Mutational analysis of a minibinder to a Streptomyces TNT domain-containing protein

The target was a TNT domain-containing protein from Streptomyces, possibly a single domain of it.

Target sequence: MLRGYRPEGPTSRYWFLGCYWQTNPQKDPAQQIGGWWYPDNNGFVLRDGRPVERPLTLRKGQLIDLFGRGDSGQFLAPKGTPYAKRAIPPSNLDEYNTADPPYNYHLYEVTAAFVVEAGPARAWFNQPGLGTQYFTSTAVGDLKAQGKLKEITGT

Starting binder sequence: QKTIAELEAEIERIVGGNARARAFYREFRENLSRYDYAEQDRRRLYQRFLNLLQQPDFAREFQSQ

All structures and changes in binding described here were predicted by computation, and none was measured in the laboratory.

1. Once Y35→F/R44→Q was made, the predicted interaction with the target was preserved at about the starting level. F35 lay against the target's N126–P128 loop as the tyrosine had, suggesting that the hydroxyl added little. Q44 still touched target W37, but gave up both the salt bridge to target D40 and an unfavorable proximity to target R122, changes that may have offset each other. The starting design remained the running best.

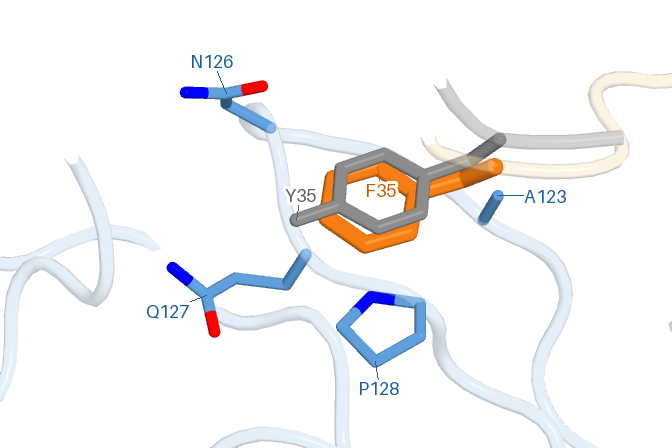
Y35→F beside target N126, Q127 and P128, with the old side chain in gray, the new one in orange and target residues in blue. Each close-up shows one of several predicted models, with close polar atoms joined by dashes; only those that persist from model to model count as bonds in the text.

2. For the A38→M/L45→I variant, the predicted affinity improved. A38, in a binder loop, had made no stable contact, whereas the longer methionine reached target V45, L46 and R122. On helix 3, I45 kept the leucine's contacts with target Y20 and W124 and added C19. Binder L52 also met target W15, while binder Q40 left target L46. Broader nonpolar packing was the likely benefit, though neither mutation was tested alone. Both were carried forward.

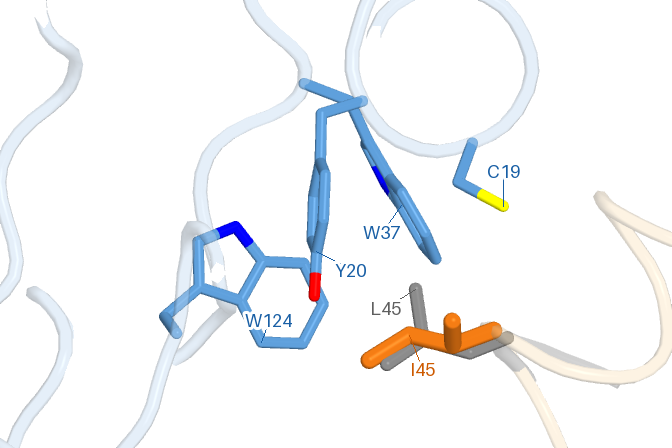
L45→I among target C19, Y20, W37 and W124.

3. With Y35→R, the binder was predicted to bind less avidly. Arginine still lay along target N126–P128 and added a hydrogen bond to the N126 backbone, but binder R48 lost its bond to the backbone of target G18. A flat ring may have suited this loop better than a flexible, charged chain. Y35 was retained.

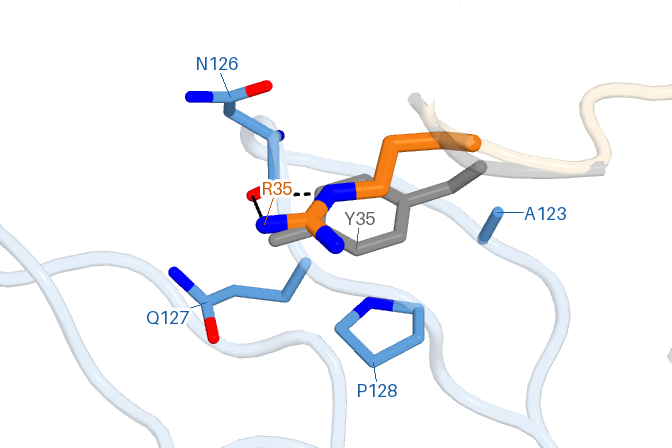
Y35→R beside target A123 and N126–P128.

4. Introduced into the binder, D36→I/E61→I compromised the computed affinity. Both acidic residues had only grazed the target, and their replacements packed more fully, I36 against target A123 and W124 and I61 against target Y14. However, binder N31 lost contact with target N126, and binder Y37 lost its hydrogen bond to target Y20. The added grip may have come at the expense of the neighboring fit, and the pair was discarded.

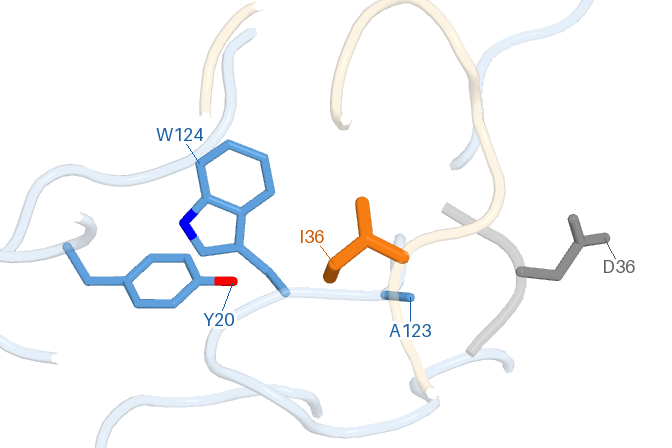
D36→I near target Y20, A123 and W124, with the old binder superimposed on the new pose.

5. When the binder underwent D36→L/F58→P, its complex was predicted to form less readily. L36 packed against target W124, while P58, like the phenylalanine, only brushed target Y14. The binder shifted on the target: its L32 met target W15 and F16, but its F24 left Y14, and its F28 and N31 left W15. Either a hydrophobic residue at 36 or a proline straining helix 4 could have been responsible. Neither was kept.

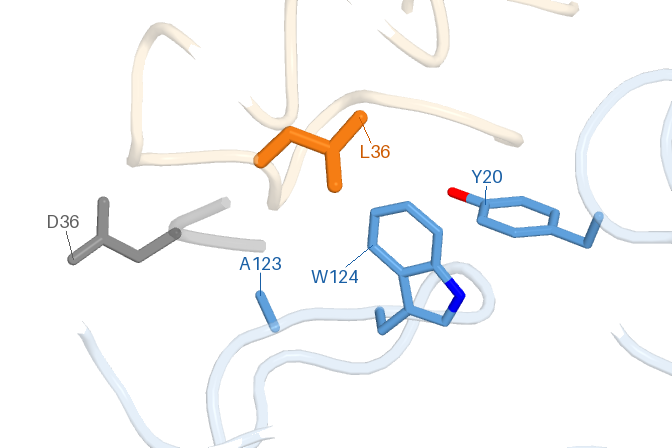
D36→L near target Y20, A123 and W124, with the old binder overlaid on the new pose.

6. Once E27→M/F49→L was made, the modelled interaction was undermined. E27 had rested on target W15, but methionine only skimmed W15 and R6. F49 had covered target W15 and C19, whereas the smaller leucine made no lasting contact. Binder F24 also left target Y14, and binder N31 lost its hydrogen bond to target N126. Thinner packing around W15 was a plausible cause, and the running best was unchanged.

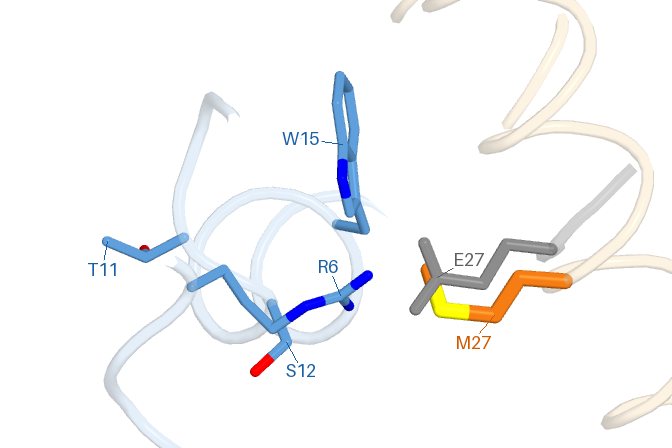
E27→M near target R6, T11, S12 and W15.

7. For the R44→Y/F49→Y variant, the predicted affinity declined. Y44 stayed against target W37 without the salt bridge to target D40, and Y49 kept the contacts with target W15 and C19. Because variant 1 had tolerated the loss of that bridge, the contacts did not readily explain the decline. A bulky ring at 44 or a poorly accommodated hydroxyl at 49 may have contributed. Both mutations were dropped.

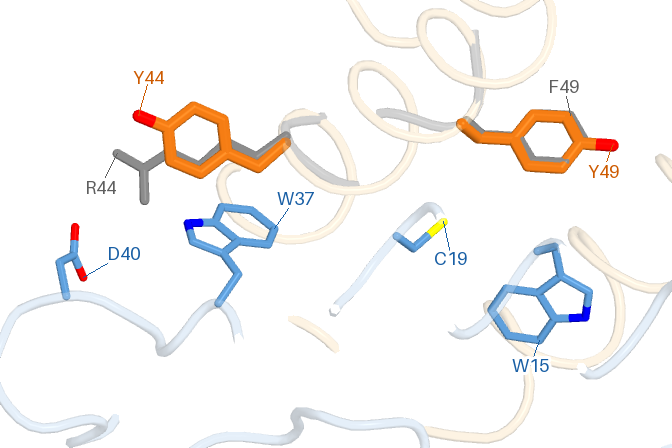
R44→Y and F49→Y with target W15, C19, W37 and D40.

8. With I45→A, the binder was expected to bind far less avidly, and no reliable bound arrangement emerged. Isoleucine had nestled against target C19, Y20 and W124. Alanine's methyl group was probably too small to fill this hydrophobic site, which marked position 45 as a likely anchor. I45 stayed.

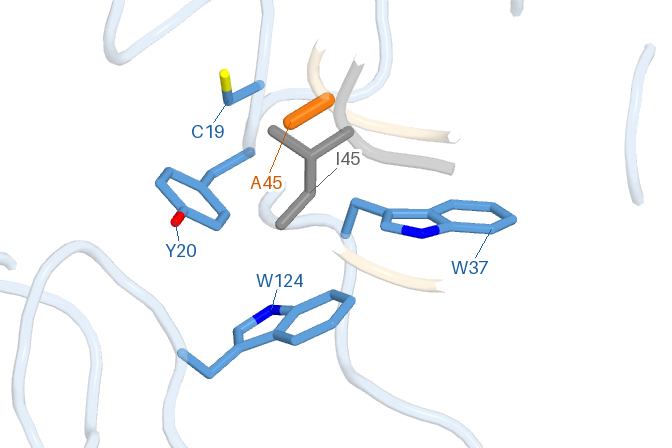
I45→A among target C19, Y20, W37 and W124.

9. Introduced together, R48→Y/F49→Y severely compromised the predicted affinity, and the binder could not be placed with confidence. R48 had hydrogen-bonded to the backbone of target G18, C19 and W21 while lying against C19 and W37. Tyrosine cannot reproduce the spread of donors in a guanidinium group. Since F49→Y had accompanied a milder decline in variant 7, losing R48 was probably the greater cost. The pair was rejected.

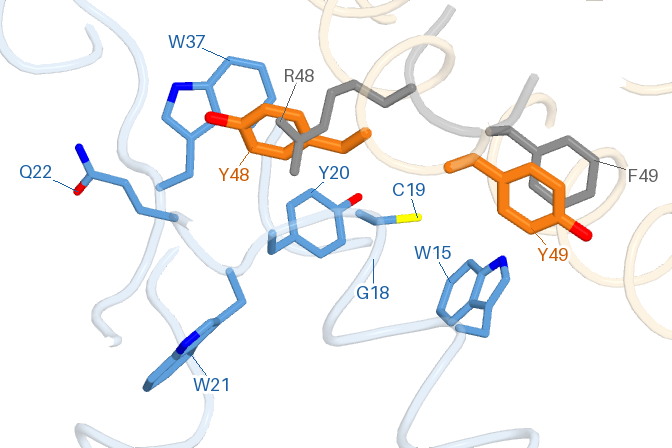
R48→Y and F49→Y with target W15, G18–Q22 and W37.

10. When the binder underwent E27→P, its complex was predicted to form about as readily as before. Proline made only glancing contact with target W15, where glutamate had packed, and binder N31 lost its hydrogen bond to target N126. Neither interaction appeared essential, and this point in helix 2 seemed to tolerate proline. The running best kept E27.

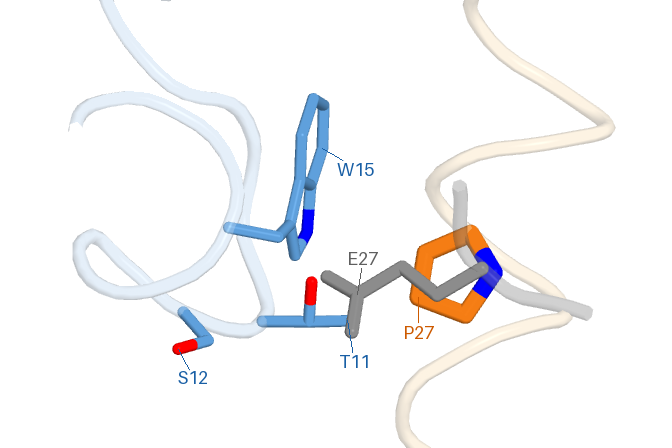
E27→P near target T11, S12 and W15.

11. Once D41→N was made, the predicted interaction was greatly undermined, leaving no credible docked structure. D41, on helix 3, had formed a salt bridge with target R122 and rested against target W124. Asparagine is nearly the same size but neutral, so the result pointed to a need for negative charge here. D41 was retained.

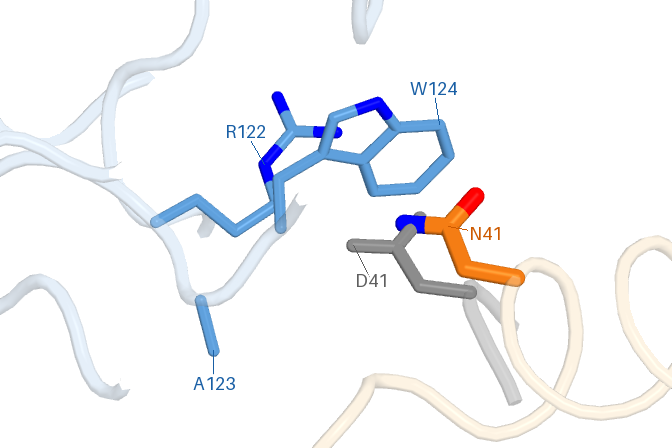
D41→N beside target R122, A123 and W124.

12. For the Y35→F/D41→H variant, the computed affinity fell sharply, again without a dependable model of the complex. Phenylalanine at 35 had been tolerated against target N126–P128 in variant 1, whereas removing the charge at 41 had been enough to cause a large loss in variant 11. Histidine's inability to replace the salt bridge to target R122 was therefore the likelier cause. Neither mutation was kept.

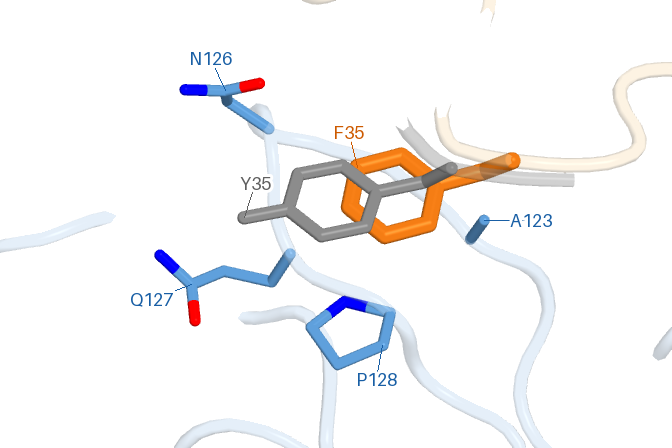
Y35→F beside target A123 and the N126–P128 loop.

13. With E27→D, the binder was predicted to bind more avidly. Glutamate had simply leaned on target W15, but aspartate, shorter by a methylene, hydrogen-bonded to target S12 and W15. The shorter chain apparently held the carboxylate at a better distance. Binder F62 also gained contact with target Y14, and the variant improved despite losing the bond from binder Y37 to target Y20. It became the running best.

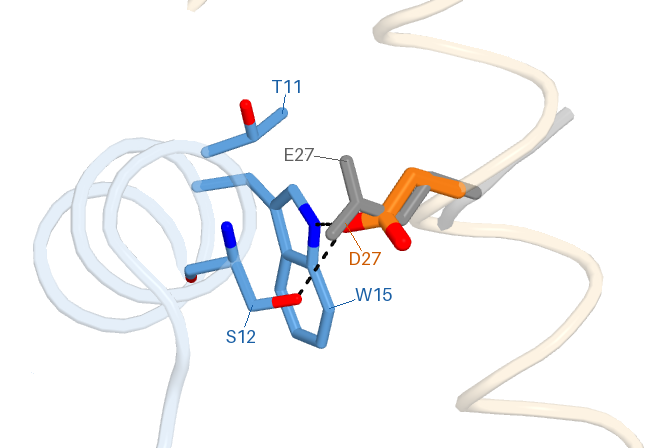
E27→D beside target T11, S12 and W15.

14. Introduced into this binder, F24→W/L52→P lowered the modelled affinity. W24 kept the phenylalanine's contacts with target Y14 and W15 but lost T11. L52 had packed against target W15 and G18, whereas proline made no stable contact and may have distorted helix 3. Binder D27 lost its bond to target S12, and binder F62 left target Y14. The fit along this target helix seemed to have loosened, and the pair was discarded.

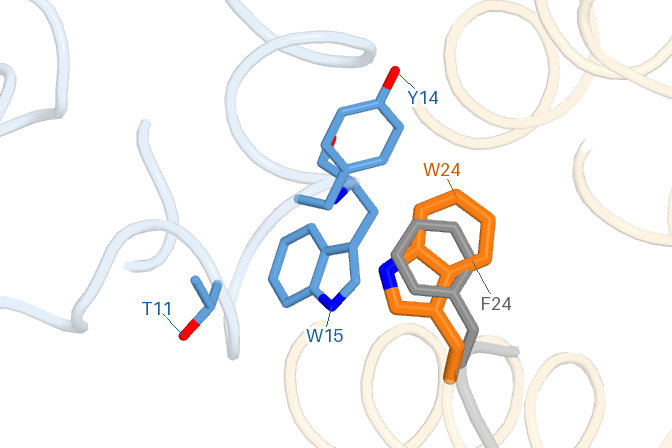
F24→W against target T11, Y14 and W15.

15. When the binder underwent R44→K/I45→M, its complex was predicted to form far less readily. K44 preserved the contact with target W37 and the salt bridge to target D40. M45 touched target Y20 and W124 but missed C19, and the D27–S12 and F62–Y14 contacts from binder to target disappeared. Flexible methionine may have been a poorer anchor than β-branched isoleucine, although leucine had also missed C19, and the contacts did not fully explain so large a loss. R44 and I45 stayed.

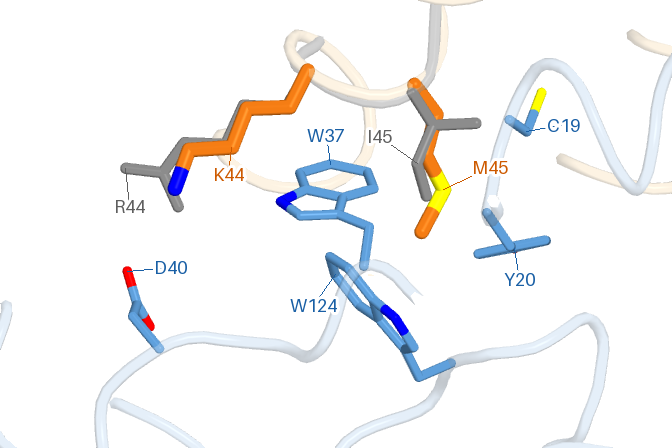
R44→K and I45→M with target C19, Y20, W37, D40 and W124.

16. Once R34→P/F49→G was made, the predicted interaction was much weakened. Position 34 made no stable target contact with either residue, while G49 scarcely reached target W15 and C19, which the phenyl ring had covered. Helix 2 rearranged its contacts, with binder D27 and N31 losing interactions with W15 and gaining others with target S12. The missing ring was a likely cause, though proline and glycine can both destabilize helices. The running best was unchanged.

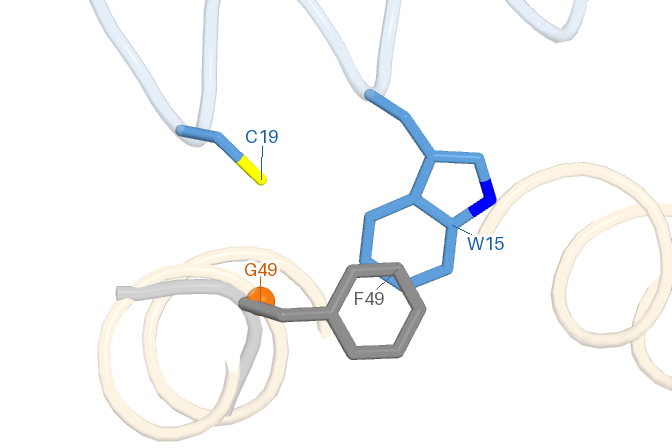
F49→G opposite target W15 and C19.

17. For the D57→E/E61→R variant, the predicted affinity improved. On helix 4, E57 came within grazing distance of target Y14, and R61 packed against this residue, which E61 had only brushed. Binder Y37 also regained its hydrogen bond to target Y20. Arginine can stack on an aromatic ring, and a glutamate one turn away might steady it, but the separate contributions were unknown. Both mutations were carried forward.

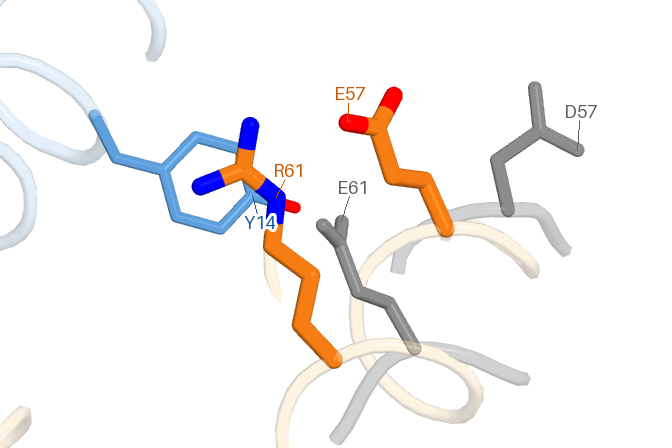
D57→E and E61→R beside target Y14.

18. With N31→H/Y35→H, the binder was expected to bind about as before. H31 still packed against target W15 and N126 but lacked the hydrogen bond to N126. H35 kept a ring against target N126–P128 and added a bond to the N126 backbone. Both positions appeared to accept histidine, at least together, but the running best stayed as it was.

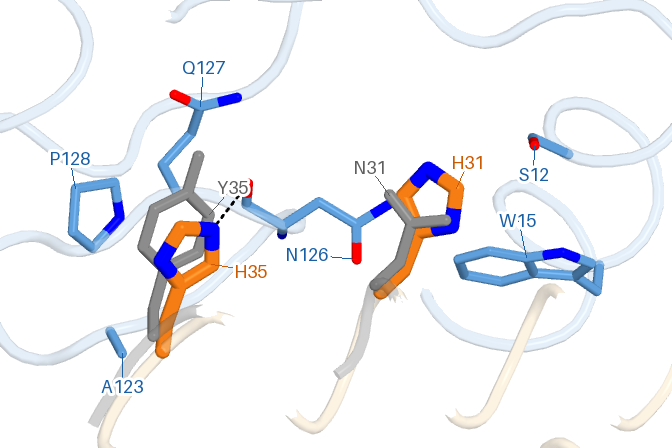
N31→H and Y35→H with target S12, W15, A123 and N126–P128.

19. Introduced alone, F62→L compromised the predicted affinity. F62 had packed against target Y14, whereas leucine made no persistent contact with the target. The larger aromatic side chain was probably needed to reach the tyrosine from helix 4, and F62 was retained.

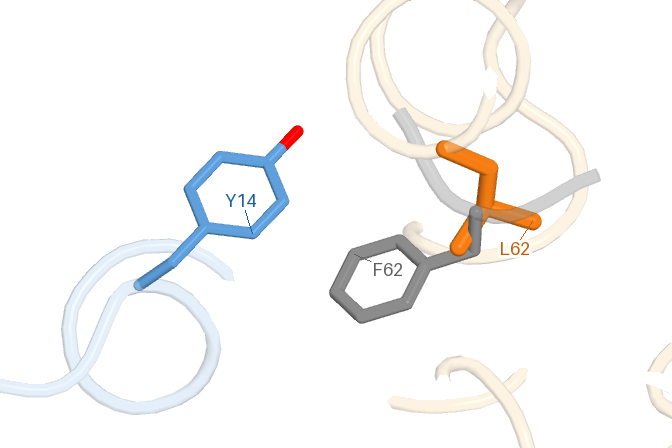
F62→L near target Y14.

The best design overall was variant 17, which carried E27→D/A38→M/L45→I/D57→E/E61→R. It was predicted to bind far better than the starting design, with a confidently modelled interface.

Final binder sequence: QKTIAELEAEIERIVGGNARARAFYRDFRENLSRYDYMEQDRRRIYQRFLNLLQQPEFARRFQSQ

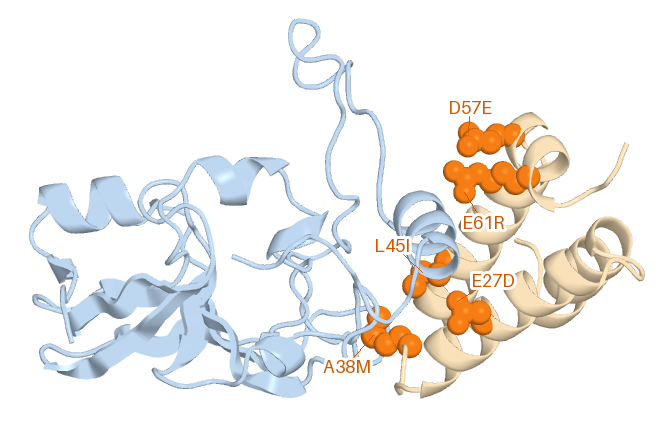
The final complex, with the target in pale blue, the binder in pale orange and the side chains that differ from the start as orange spheres.

The predictions favored a binder anchored through helix 3. Its clearest preferences were an aspartate at 41 to pair with target R122, and a substantial hydrophobic residue at 45, with isoleucine in the best designs, against target C19, Y20 and W124. Evidence from paired mutations also supported an arginine at 48 to bond with the target backbone at G18, C19 and W21, and a phenylalanine at 49 over target W15 and C19.

Around this core, the favored designs covered target Y14 and W15 with binder F24, F28, L52, R61 and F62, and used a short acidic residue at 27 to bond with target S12 and W15. In the binder loop, they placed a ring at 35 against target N126–P128 and a methionine at 38 against target V45, L46 and R122. Positions 31 and 44 allowed some substitution.

The predictions argued against removing the charge at 41, shrinking 45 or 62, and placing arginine at 35. Replacements of R48 or F49, methionine at 45, hydrophobic residues at 36 and prolines at 34, 52 or 58 also fared poorly, although each was tested only alongside another mutation. New contacts were not enough in themselves, and tended to be favored when the existing fit around these anchors was preserved.